Edits to an antibody Fv directed at an antibiotic biosynthesis monooxygenase

The target was an antibiotic biosynthesis monooxygenase from the Bacteroidota/Chlorobiota group, possibly a single domain of the protein. The site lay along a helical stretch near its C-terminal end, with adjoining loops and strands. All structures and outcomes here came from a prediction model, and none from the laboratory.

Target sequence: MPKPLIRIVTMTFRPECAAAFVQLFDSVSDRIRRSPGCRHLTLLRDVDHPARFTTYSVWDSQDHLDDYRATTLFETTWKETKSMFAEPPVATSYVVERSDGAITSNQPLAGT

Starting Fv: VH: EVQLVESGGGLIQPGGSLRLSCAASGFTFSKYSMSWVRQAPGKGLEWVSVILPTGITNYADSVKGRFTISRDNSKNTLYLQMSSLRAEDTAVYYCAREKFFRFDYWGQGTMVTVSS VL: DIQMTQSPFTLSASVGDRVTITCRASQSVDEYLNWYQQKPGKAPKLLIYAAKKLQSGVPSRFSGSESGTDFTLTISSLQPEDFATYYCQQDFGSPTTFGQGTKVEIK

This is the structural model for those sequences.
Amino acid sequence: MPKPLIRIVTMTFRPECAAAFVQLFDSVSDRIRRSPGCRHLTLLRDVDHPARFTTYSVWDSQDHLDDYRATTLFETTWKETKSMFAEPPVATSYVVERSDGAITSNQPLAGT
Amino acid sequence: EVQLVESGGGLIQPGGSLRLSCAASGFTFSKYSMSWVRQAPGKGLEWVSVILPTGITNYADSVKGRFTISRDNSKNTLYLQMSSLRAEDTAVYYCAREKFFRFDYWGQGTMVTVSS
Amino acid sequence: DIQMTQSPFTLSASVGDRVTITCRASQSVDEYLNWYQQKPGKAPKLLIYAAKKLQSGVPSRFSGSESGTDFTLTISSLQPEDFATYYCQQDFGSPTTFGQGTKVEIK
Repeated sequence: MPKPLIRIVTMTFRPECAAAFVQLFDSVSDRIRRSPGCRHLTLLRDVDHPARFTTYSVWDSQDHLDDYRATTLFETTWKETKSMFAEPPVATSYVVERSDGAITSNQPLAGT
Repeated sequence: EVQLVESGGGLIQPGGSLRLSCAASGFTFSKYSMSWVRQAPGKGLEWVSVILPTGITNYADSVKGRFTISRDNSKNTLYLQMSSLRAEDTAVYYCAREKFFRFDYWGQGTMVTVSS
Repeated sequence: DIQMTQSPFTLSASVGDRVTITCRASQSVDEYLNWYQQKPGKAPKLLIYAAKKLQSGVPSRFSGSESGTDFTLTISSLQPEDFATYYCQQDFGSPTTFGQGTKVEIK
């Protein structure tokens, strides 16, 4: 049974661009969340760095994430996003190895 | 077939201005991000600027404030307005179509020489 | 900016040789790494995108691979038309940046 994929993307913006990035995220987040296989999407702000944000997303599989990254929605969003960076972004993908408590909401039921 | 044809290059003195054009055909121009990429004689490739289908632009630090990218979707034409030109701007300037995160089609380039 | 360092700068090879060109990113660029071929007096041509995907119309002797921040372009059996300069490019960060190029010459 394929495990869901967790995608973590950390982005550091120029301070004057932080609000613009949040506005961009708000303008696209519903469409991203509706992408096939997307189970969860959260934007986090670093408590010690007010212009550093992390997207936390959960996908049914790597193939679903790859399909999303092949869309015009992703292309235009990422190109605009990266124009605001102060530092290069960092992106990493994970599968859950252990879980003790609910980190994600609305995960689909395991296939029967 | 996709075609990109640059024009407007030439010899210019330092401090001068020049406008490059890129005529696009064979694809829906308005749907693609378009970039300028330059190559100094005997040197490598350097990205200069991009314009997205939405009209959002970005520039290399070396040209910010001096170059302006624009597009006219009704004429399928990409532009680069260059001002305050310097010797280090001497290069072949390529027009490139961006598909996702790669340049899948390039024009043959137009030469800009900035010399006293 | 993300620096892309190619190795070697110049490579001498014979027809039929296996050729390997390396590109190192100064940080992770995820899969947003492309390879281009450029012949003298010509525009660059896309060969490989997303680190290892072959562009349509490119011969299968070209392949790409990645390990962390190290990327490799391989030509499994060099042909006469493959003598050219090769560039890697990242498009994860902004600005997009190119390696300095690797010239493949006749030995």

Numbering runs sequentially along each chain. Binder residues are marked VH or VL, and unmarked residues belong to the target. In the starting model, VH met the helical surface from Ala70 to Glu80, while VL reached Arg7, Arg69, Phe74, Trp78, Lys82 and the segment from Pro88 to Ala91. Each variant was compared with the baseline, the best design up to that point.

VL Asp91Arg replaced a CDR-L3 residue that held Lys82 through a salt bridge and a backbone hydrogen bond. The variant was predicted to bind far worse and was dropped. It could not be placed reliably on the target, probably because a positive charge now faced the lysine in place of a negative one.

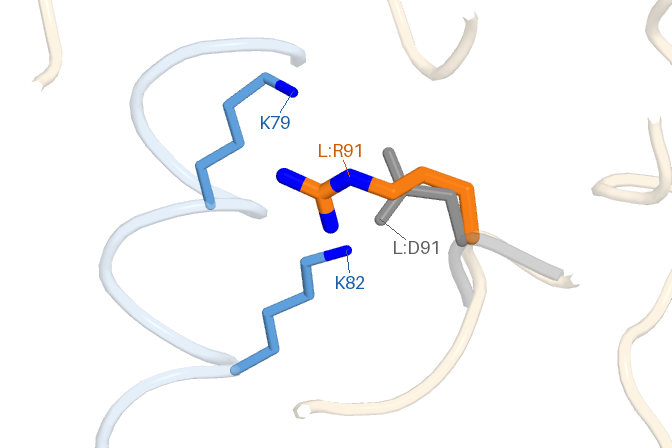
VL Asp91Arg overlaid on the baseline pose near Lys79 and Lys82, with the old side chain gray, the new one orange and target residues blue. In every panel, a dashed line is a polar contact in that particular model; the description keeps to bonds found in a majority of the models.

VL Gln27Tyr + VL Asp91Gln + VL Gly93Gln altered the same aspartate, a CDR-L1 glutamine that lay against Pro88 and hydrogen-bonded to the Pro89 backbone, and a glycine that grazed Lys82 and Pro89. Predicted binding was greatly reduced, and the baseline stood. No dependable binding mode emerged. Loss of the salt bridge may have contributed, but the three edits could not be separated.

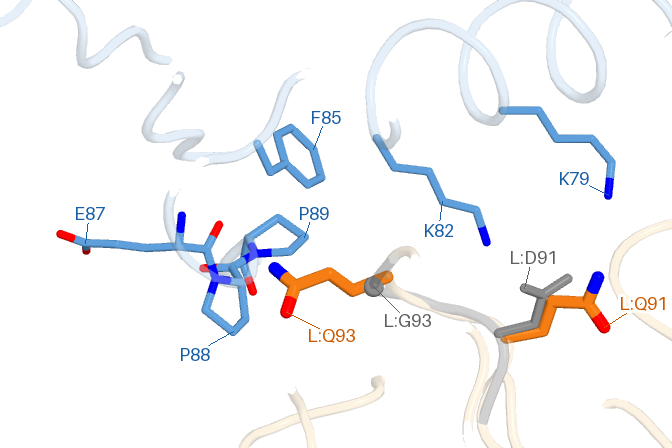
VL Gly93Gln and VL Asp91Gln overlaid on the baseline pose near Lys82, Phe85, Pro88 and Pro89.

The next variant was VH Phe100Leu + VL Glu31Tyr + VL Pro95Ala. The CDR-H3 phenylalanine had covered Ala70, Thr71 and Glu75, the glutamate had paired with Arg69 while sitting close to Asp66, and the proline had no lasting contact. This combination was predicted to bind better and became the baseline. VH Leu100 kept the backbone hydrogen bond to Glu75 but no longer reached Thr71, VL Tyr31 rested against Arg69, and VL Ala95 stayed clear of the target. Relief of repulsion from Asp66 was a plausible benefit, although no edit was tested alone.

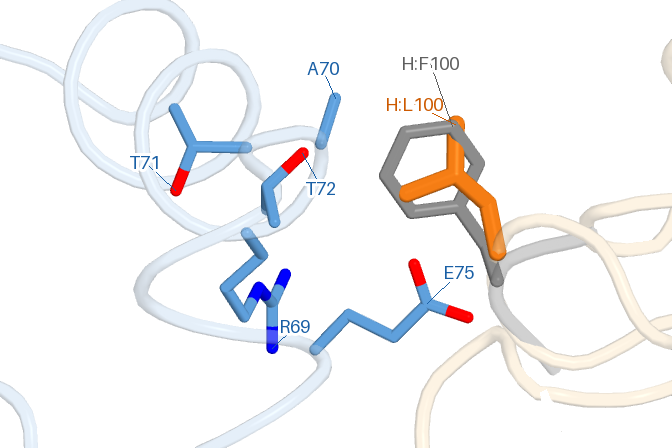
VH Phe100Leu beside Arg69, Ala70, Thr71 and Glu75.

VH Leu52Tyr + VH Phe101Gly changed a CDR-H2 leucine lying on Lys79 and a CDR-H3 ring that contacted Phe74, Glu75, Trp78 and Lys79. The pair was predicted to weaken binding severely and was discarded. The model found no convincing complex. Glycine probably left a gap against the helix, and the larger tyrosine may also have fitted poorly.

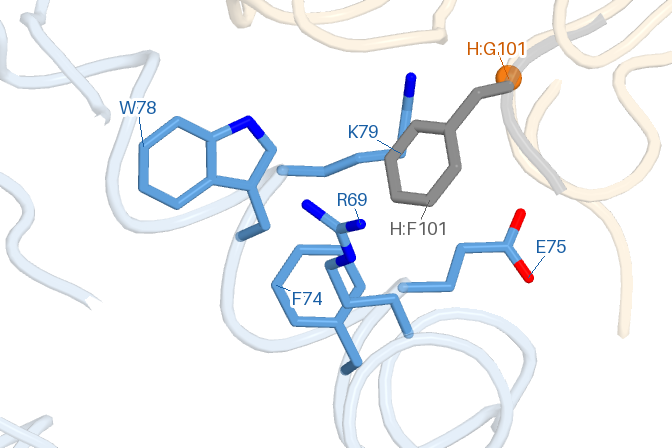
VH Phe101Gly overlaid on the baseline pose near Phe74, Glu75, Trp78 and Lys79.

VL Asp91Phe put an aromatic ring in place of the aspartate, which in this baseline formed salt bridges with both Lys79 and Lys82. Predicted binding fell sharply, so the edit was not kept. The pose was again uncertain. Since phenylalanine is neutral, charge repulsion was evidently not required for such a loss, and removing the lysines' acidic partner or adding bulk may have sufficed.

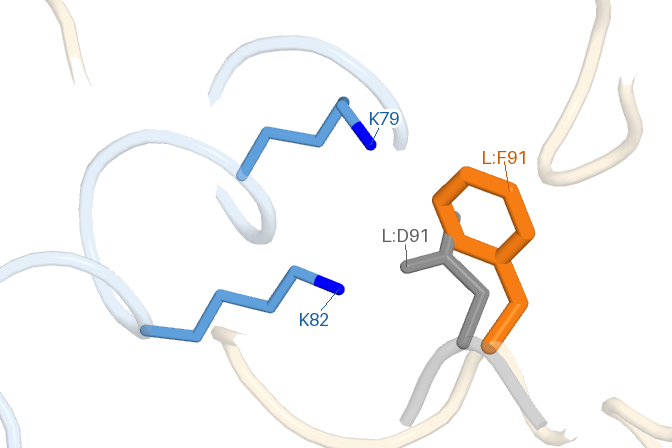
VL Asp91Phe overlaid on the baseline pose near Lys79 and Lys82.

VH Leu100Ile exchanged the leucine that touched Ala70 and Glu75 for its isomer. The variant was predicted to bind worse, and leucine was retained. Isoleucine preserved the packing and backbone hydrogen bond at Glu75 but lost Ala70. Branching nearer the backbone probably left it less able to span this patch.

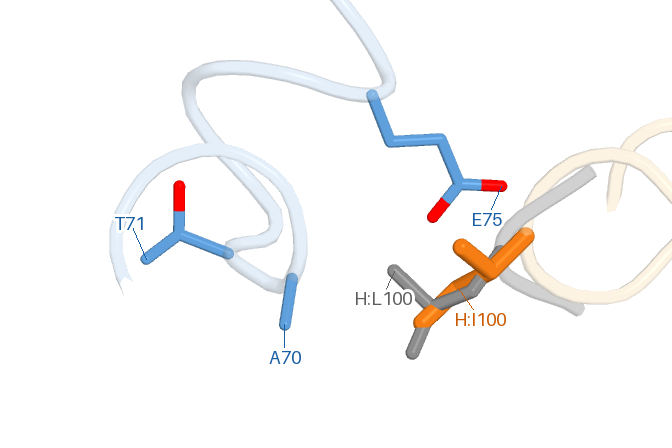
VH Leu100Ile beside Ala70, Thr71 and Glu75.

VL Gln27Arg + VL Ser94Ala replaced the glutamine at Pro88 and Pro89 and a serine that now hydrogen-bonded to the Lys82 backbone and lay against Phe85. Predicted binding was essentially unchanged, and the baseline was kept. Arginine still rested on Pro88 without the bond to Pro89, while alanine only brushed Lys82 and Phe85. The two lost hydrogen bonds therefore seemed dispensable in this setting.

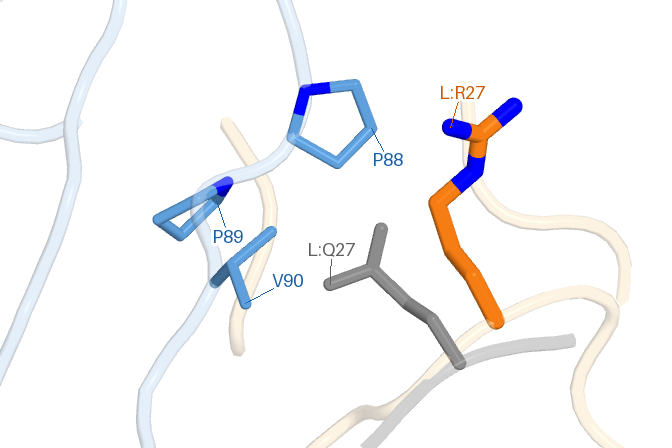
VL Gln27Arg beside Pro88, Pro89 and Val90.

VL Phe92Tyr + VL Gly93Ser + VL Ser94Ala changed three consecutive CDR-L3 residues. The phenylalanine had sat against Trp78, Pro89 and Ala91, the glycine backbone had bonded to Lys82, and the serine had contacted Lys82 and Phe85. The variant was predicted to bind much worse and was set aside. It had no well-defined pose. Because VL Ser94Ala had been tolerated in the previous variant, the added hydroxyl at VL 92 or the new side chain at VL 93 was the likelier cause.

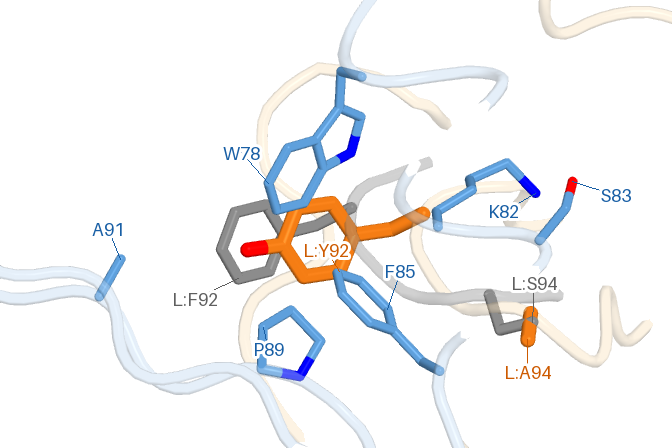
VL Phe92Tyr and VL Ser94Ala near Trp78, Lys82, Phe85, Pro89 and Ala91.

VL Phe92Trp enlarged the ring that lay against Trp78, Pro89 and Ala91. This single edit was predicted to strengthen binding and was carried forward. Tryptophan kept all three contacts and added a hydrogen bond to the Pro89 backbone, while VL Tyr32 gained packing and a hydrogen bond with Arg69. The indole probably suited the spot because it combines a broad nonpolar face with an NH able to reach a backbone carbonyl.

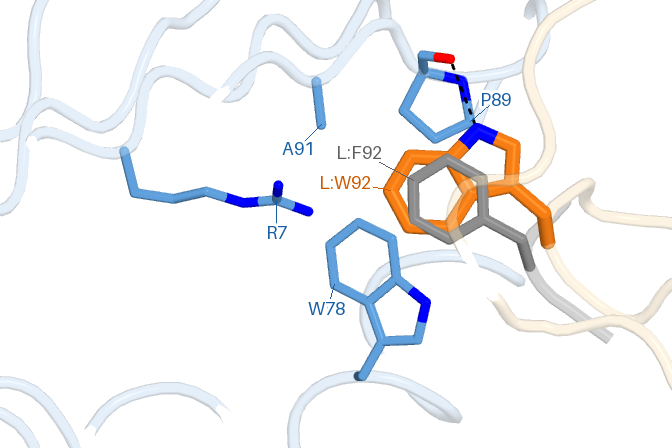
VL Phe92Trp among Arg7, Trp78, Pro89 and Ala91.

VH Leu100Arg + VL Tyr31His + VL Trp92Phe altered the leucine at Ala70 and Glu75, the tyrosine that by now both lay on and hydrogen-bonded to Arg69, and the new tryptophan. Predicted binding was reduced, and none of these edits was adopted. The arginine formed a salt bridge with Glu75 and hydrogen bonds to Thr72 and the Ala70 backbone. However, histidine scarcely reached Arg69, phenylalanine lost the bond to Pro89, and VL Gly93 lost its bond to Lys82. These losses may have outweighed the new polar contacts, whose own value remained unresolved.

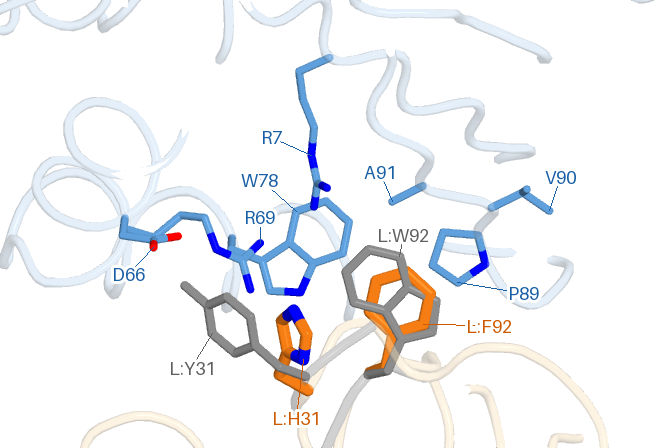
VL Trp92Phe and VL Tyr31His near Asp66, Arg69, Trp78, Pro89 and Ala91.

VH Leu52Val + VL Asp30His shortened the leucine lying across Lys79 and Glu80 and replaced a CDR-L1 aspartate that bridged Arg7 and Arg69. The pair was predicted to weaken binding greatly and was rejected. The model gave no trustworthy placement. Histidine is mostly uncharged and probably could not satisfy the two arginines, though the shorter reach of valine may also have mattered.

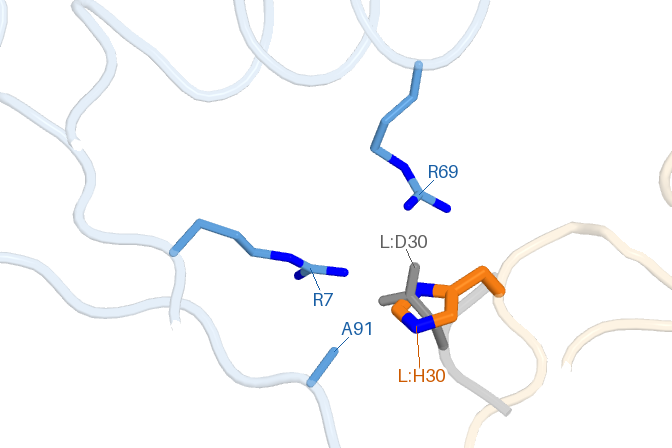
VL Asp30His near Arg7, Arg69 and Ala91.

VH Leu100Phe + VL Tyr32Phe restored the original ring at the leucine touching Ala70 and Glu75, and removed the hydroxyl from a tyrosine that contacted Phe74 and Arg69. Predicted binding was improved, making this the new baseline. VH Phe100 regained Thr71, and VL Phe32 gave up Arg69, including the hydrogen bond, to lie against Phe74 and Trp78. Fuller nonpolar packing at either position could explain the gain. The result also suggested that the earlier improvement had come from the VL edits made alongside VH Phe100Leu.

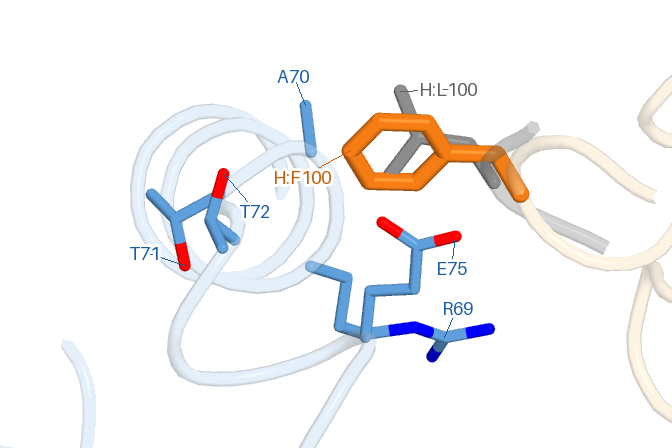
VH Leu100Phe beside Arg69, Ala70, Thr71 and Glu75.

VL Gly93Gln, on its own, added a side chain to the glycine whose backbone bonded to Lys82. The variant was predicted to bind far worse, and glycine stayed. Glutamine lay against Pro88 and the bond to Lys82 disappeared. Contacts also shifted across VH, where VH Phe100 lost Ala70 and Thr71, and VH Glu98 stopped packing on Lys79 and gained a salt bridge with Lys82. The added bulk apparently changed how the whole Fv was seated.

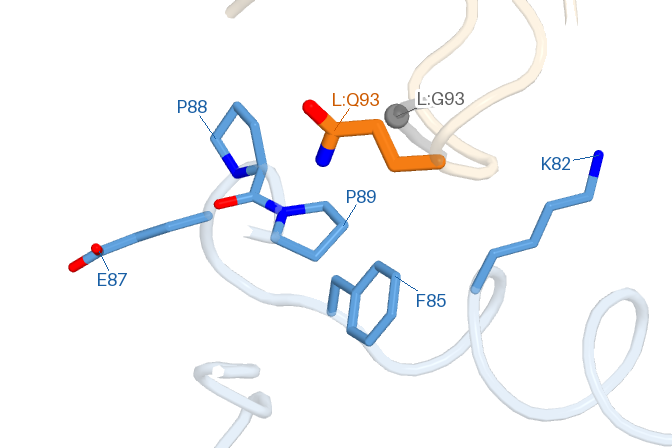
VL Gly93Gln near Lys82, Phe85, Pro88 and Pro89.

VL Asp91Asn + VL Gly93Glu changed both CDR-L3 residues that held Lys82, moving the negative charge two positions along the loop. Binding was predicted to weaken, and the baseline was unchanged. Asparagine offered Lys82 a hydrogen bond but no salt bridge, glutamate kept the backbone bond and touched Pro88, and VL Gln27 lost its bond to Pro89. The loss was milder than with VL Gly93Gln alone, so a side chain at VL 93 did not always break the Lys82 bond. The nearby charge and the aspartate-like shape of asparagine may have limited the damage.

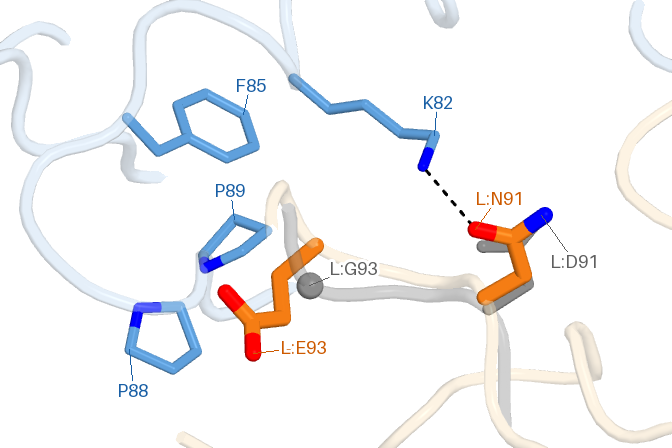
VL Gly93Glu and VL Asp91Asn near Lys82, Phe85, Pro88 and Pro89.

VH Ile56Thr + VL Leu33Phe replaced a CDR-H2 isoleucine resting on Glu80 and a CDR-L1 leucine with no persistent target contact. The variant was predicted to bind better and took over as the baseline. VH Thr56 kept the packing and hydrogen-bonded to Glu80, VH Thr54 gained both kinds of contact with it, and VH Leu52 also lay against it. A hydroxyl probably suited this carboxylate better than a hydrocarbon did. VL Phe33 remained off the interface, but an indirect contribution could not be excluded.

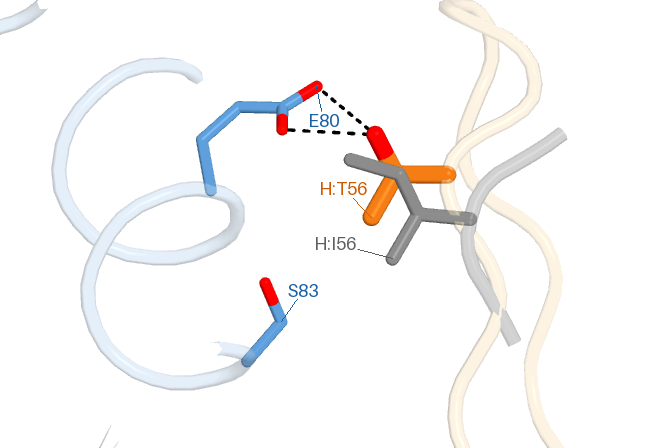
VH Ile56Thr beside Glu80 and Ser83.

VH Leu52Tyr + VH Glu98Ala + VL Asp91Gln changed the leucine over Lys79 and Glu80, the CDR-H3 glutamate paired with Lys79, and the aspartate paired with Lys82. Predicted binding was much reduced, and the variant was not retained. No reliable complex was obtained. Stripping both lysines of their acidic partners was a likely cause, with the tyrosine a possible further burden.

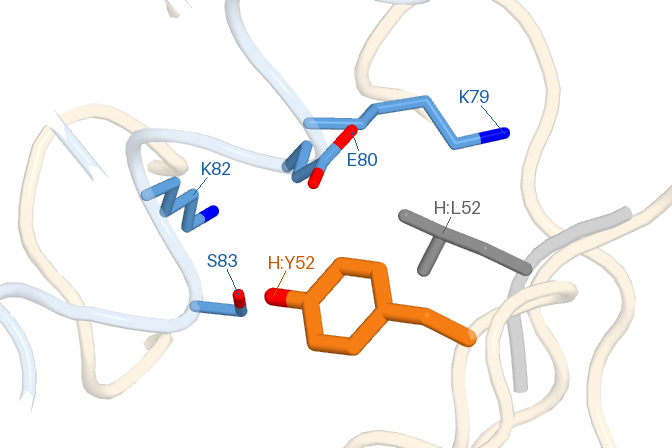
VH Leu52Tyr overlaid on the baseline pose near Lys79, Glu80, Lys82 and Ser83.

The best design overall carried VH Ile56Thr + VL Glu31Tyr + VL Tyr32Phe + VL Leu33Phe + VL Phe92Trp + VL Pro95Ala, with VH 100 back at phenylalanine. It was predicted to bind far better than the starting Fv, and its interface was modelled with confidence.

Final Fv: VH: EVQLVESGGGLIQPGGSLRLSCAASGFTFSKYSMSWVRQAPGKGLEWVSVILPTGTTNYADSVKGRFTISRDNSKNTLYLQMSSLRAEDTAVYYCAREKFFRFDYWGQGTMVTVSS VL: DIQMTQSPFTLSASVGDRVTITCRASQSVDYFFNWYQQKPGKAPKLLIYAAKKLQSGVPSRFSGSESGTDFTLTISSLQPEDFATYYCQQDWGSATTFGQGTKVEIK

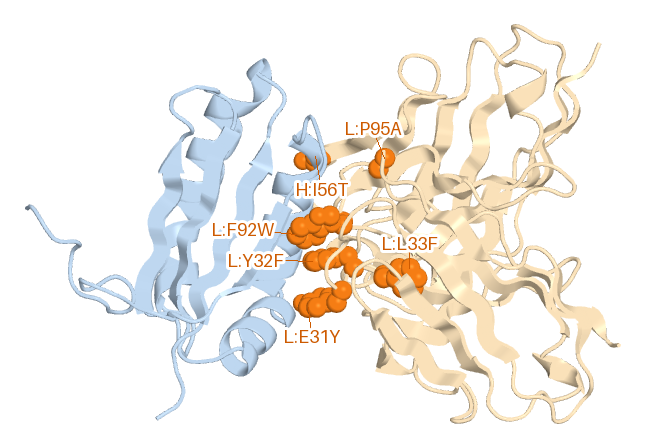
The final complex, with the target pale blue, the binder pale orange and side chains that differ from the start as orange spheres.

The predictions favored a binder that met this target's basic residues with acids and its nonpolar surface with rings. VL Asp91 faced Lys82, and every variant that replaced it fared worse. VH Glu98 at Lys79 and VL Asp30 at Arg7 and Arg69 played similar roles, although they were changed only in combination. Tryptophan at VL 92 was the one individually demonstrated gain, covering Trp78, Pro89 and Ala91 while bonding to the target backbone. The favored design also had phenylalanines at VH 101 and VL 32 against Phe74 and Trp78, phenylalanine at VH 100 across Ala70, Thr71 and Glu75, leucine at VH 52 over Lys79, tyrosine at VL 31 on Arg69, and small hydroxyl side chains around Glu80.

The predictions disfavored removing or reversing the charge at VL 91, adding a side chain at VL 93 and placing isoleucine at VH 100. Less directly, they argued against stripping the ring from VH 101, resizing VH Leu52 or keeping an acid at VL 31 near Asp66. VL 27 and VL 94 appeared the most open to change.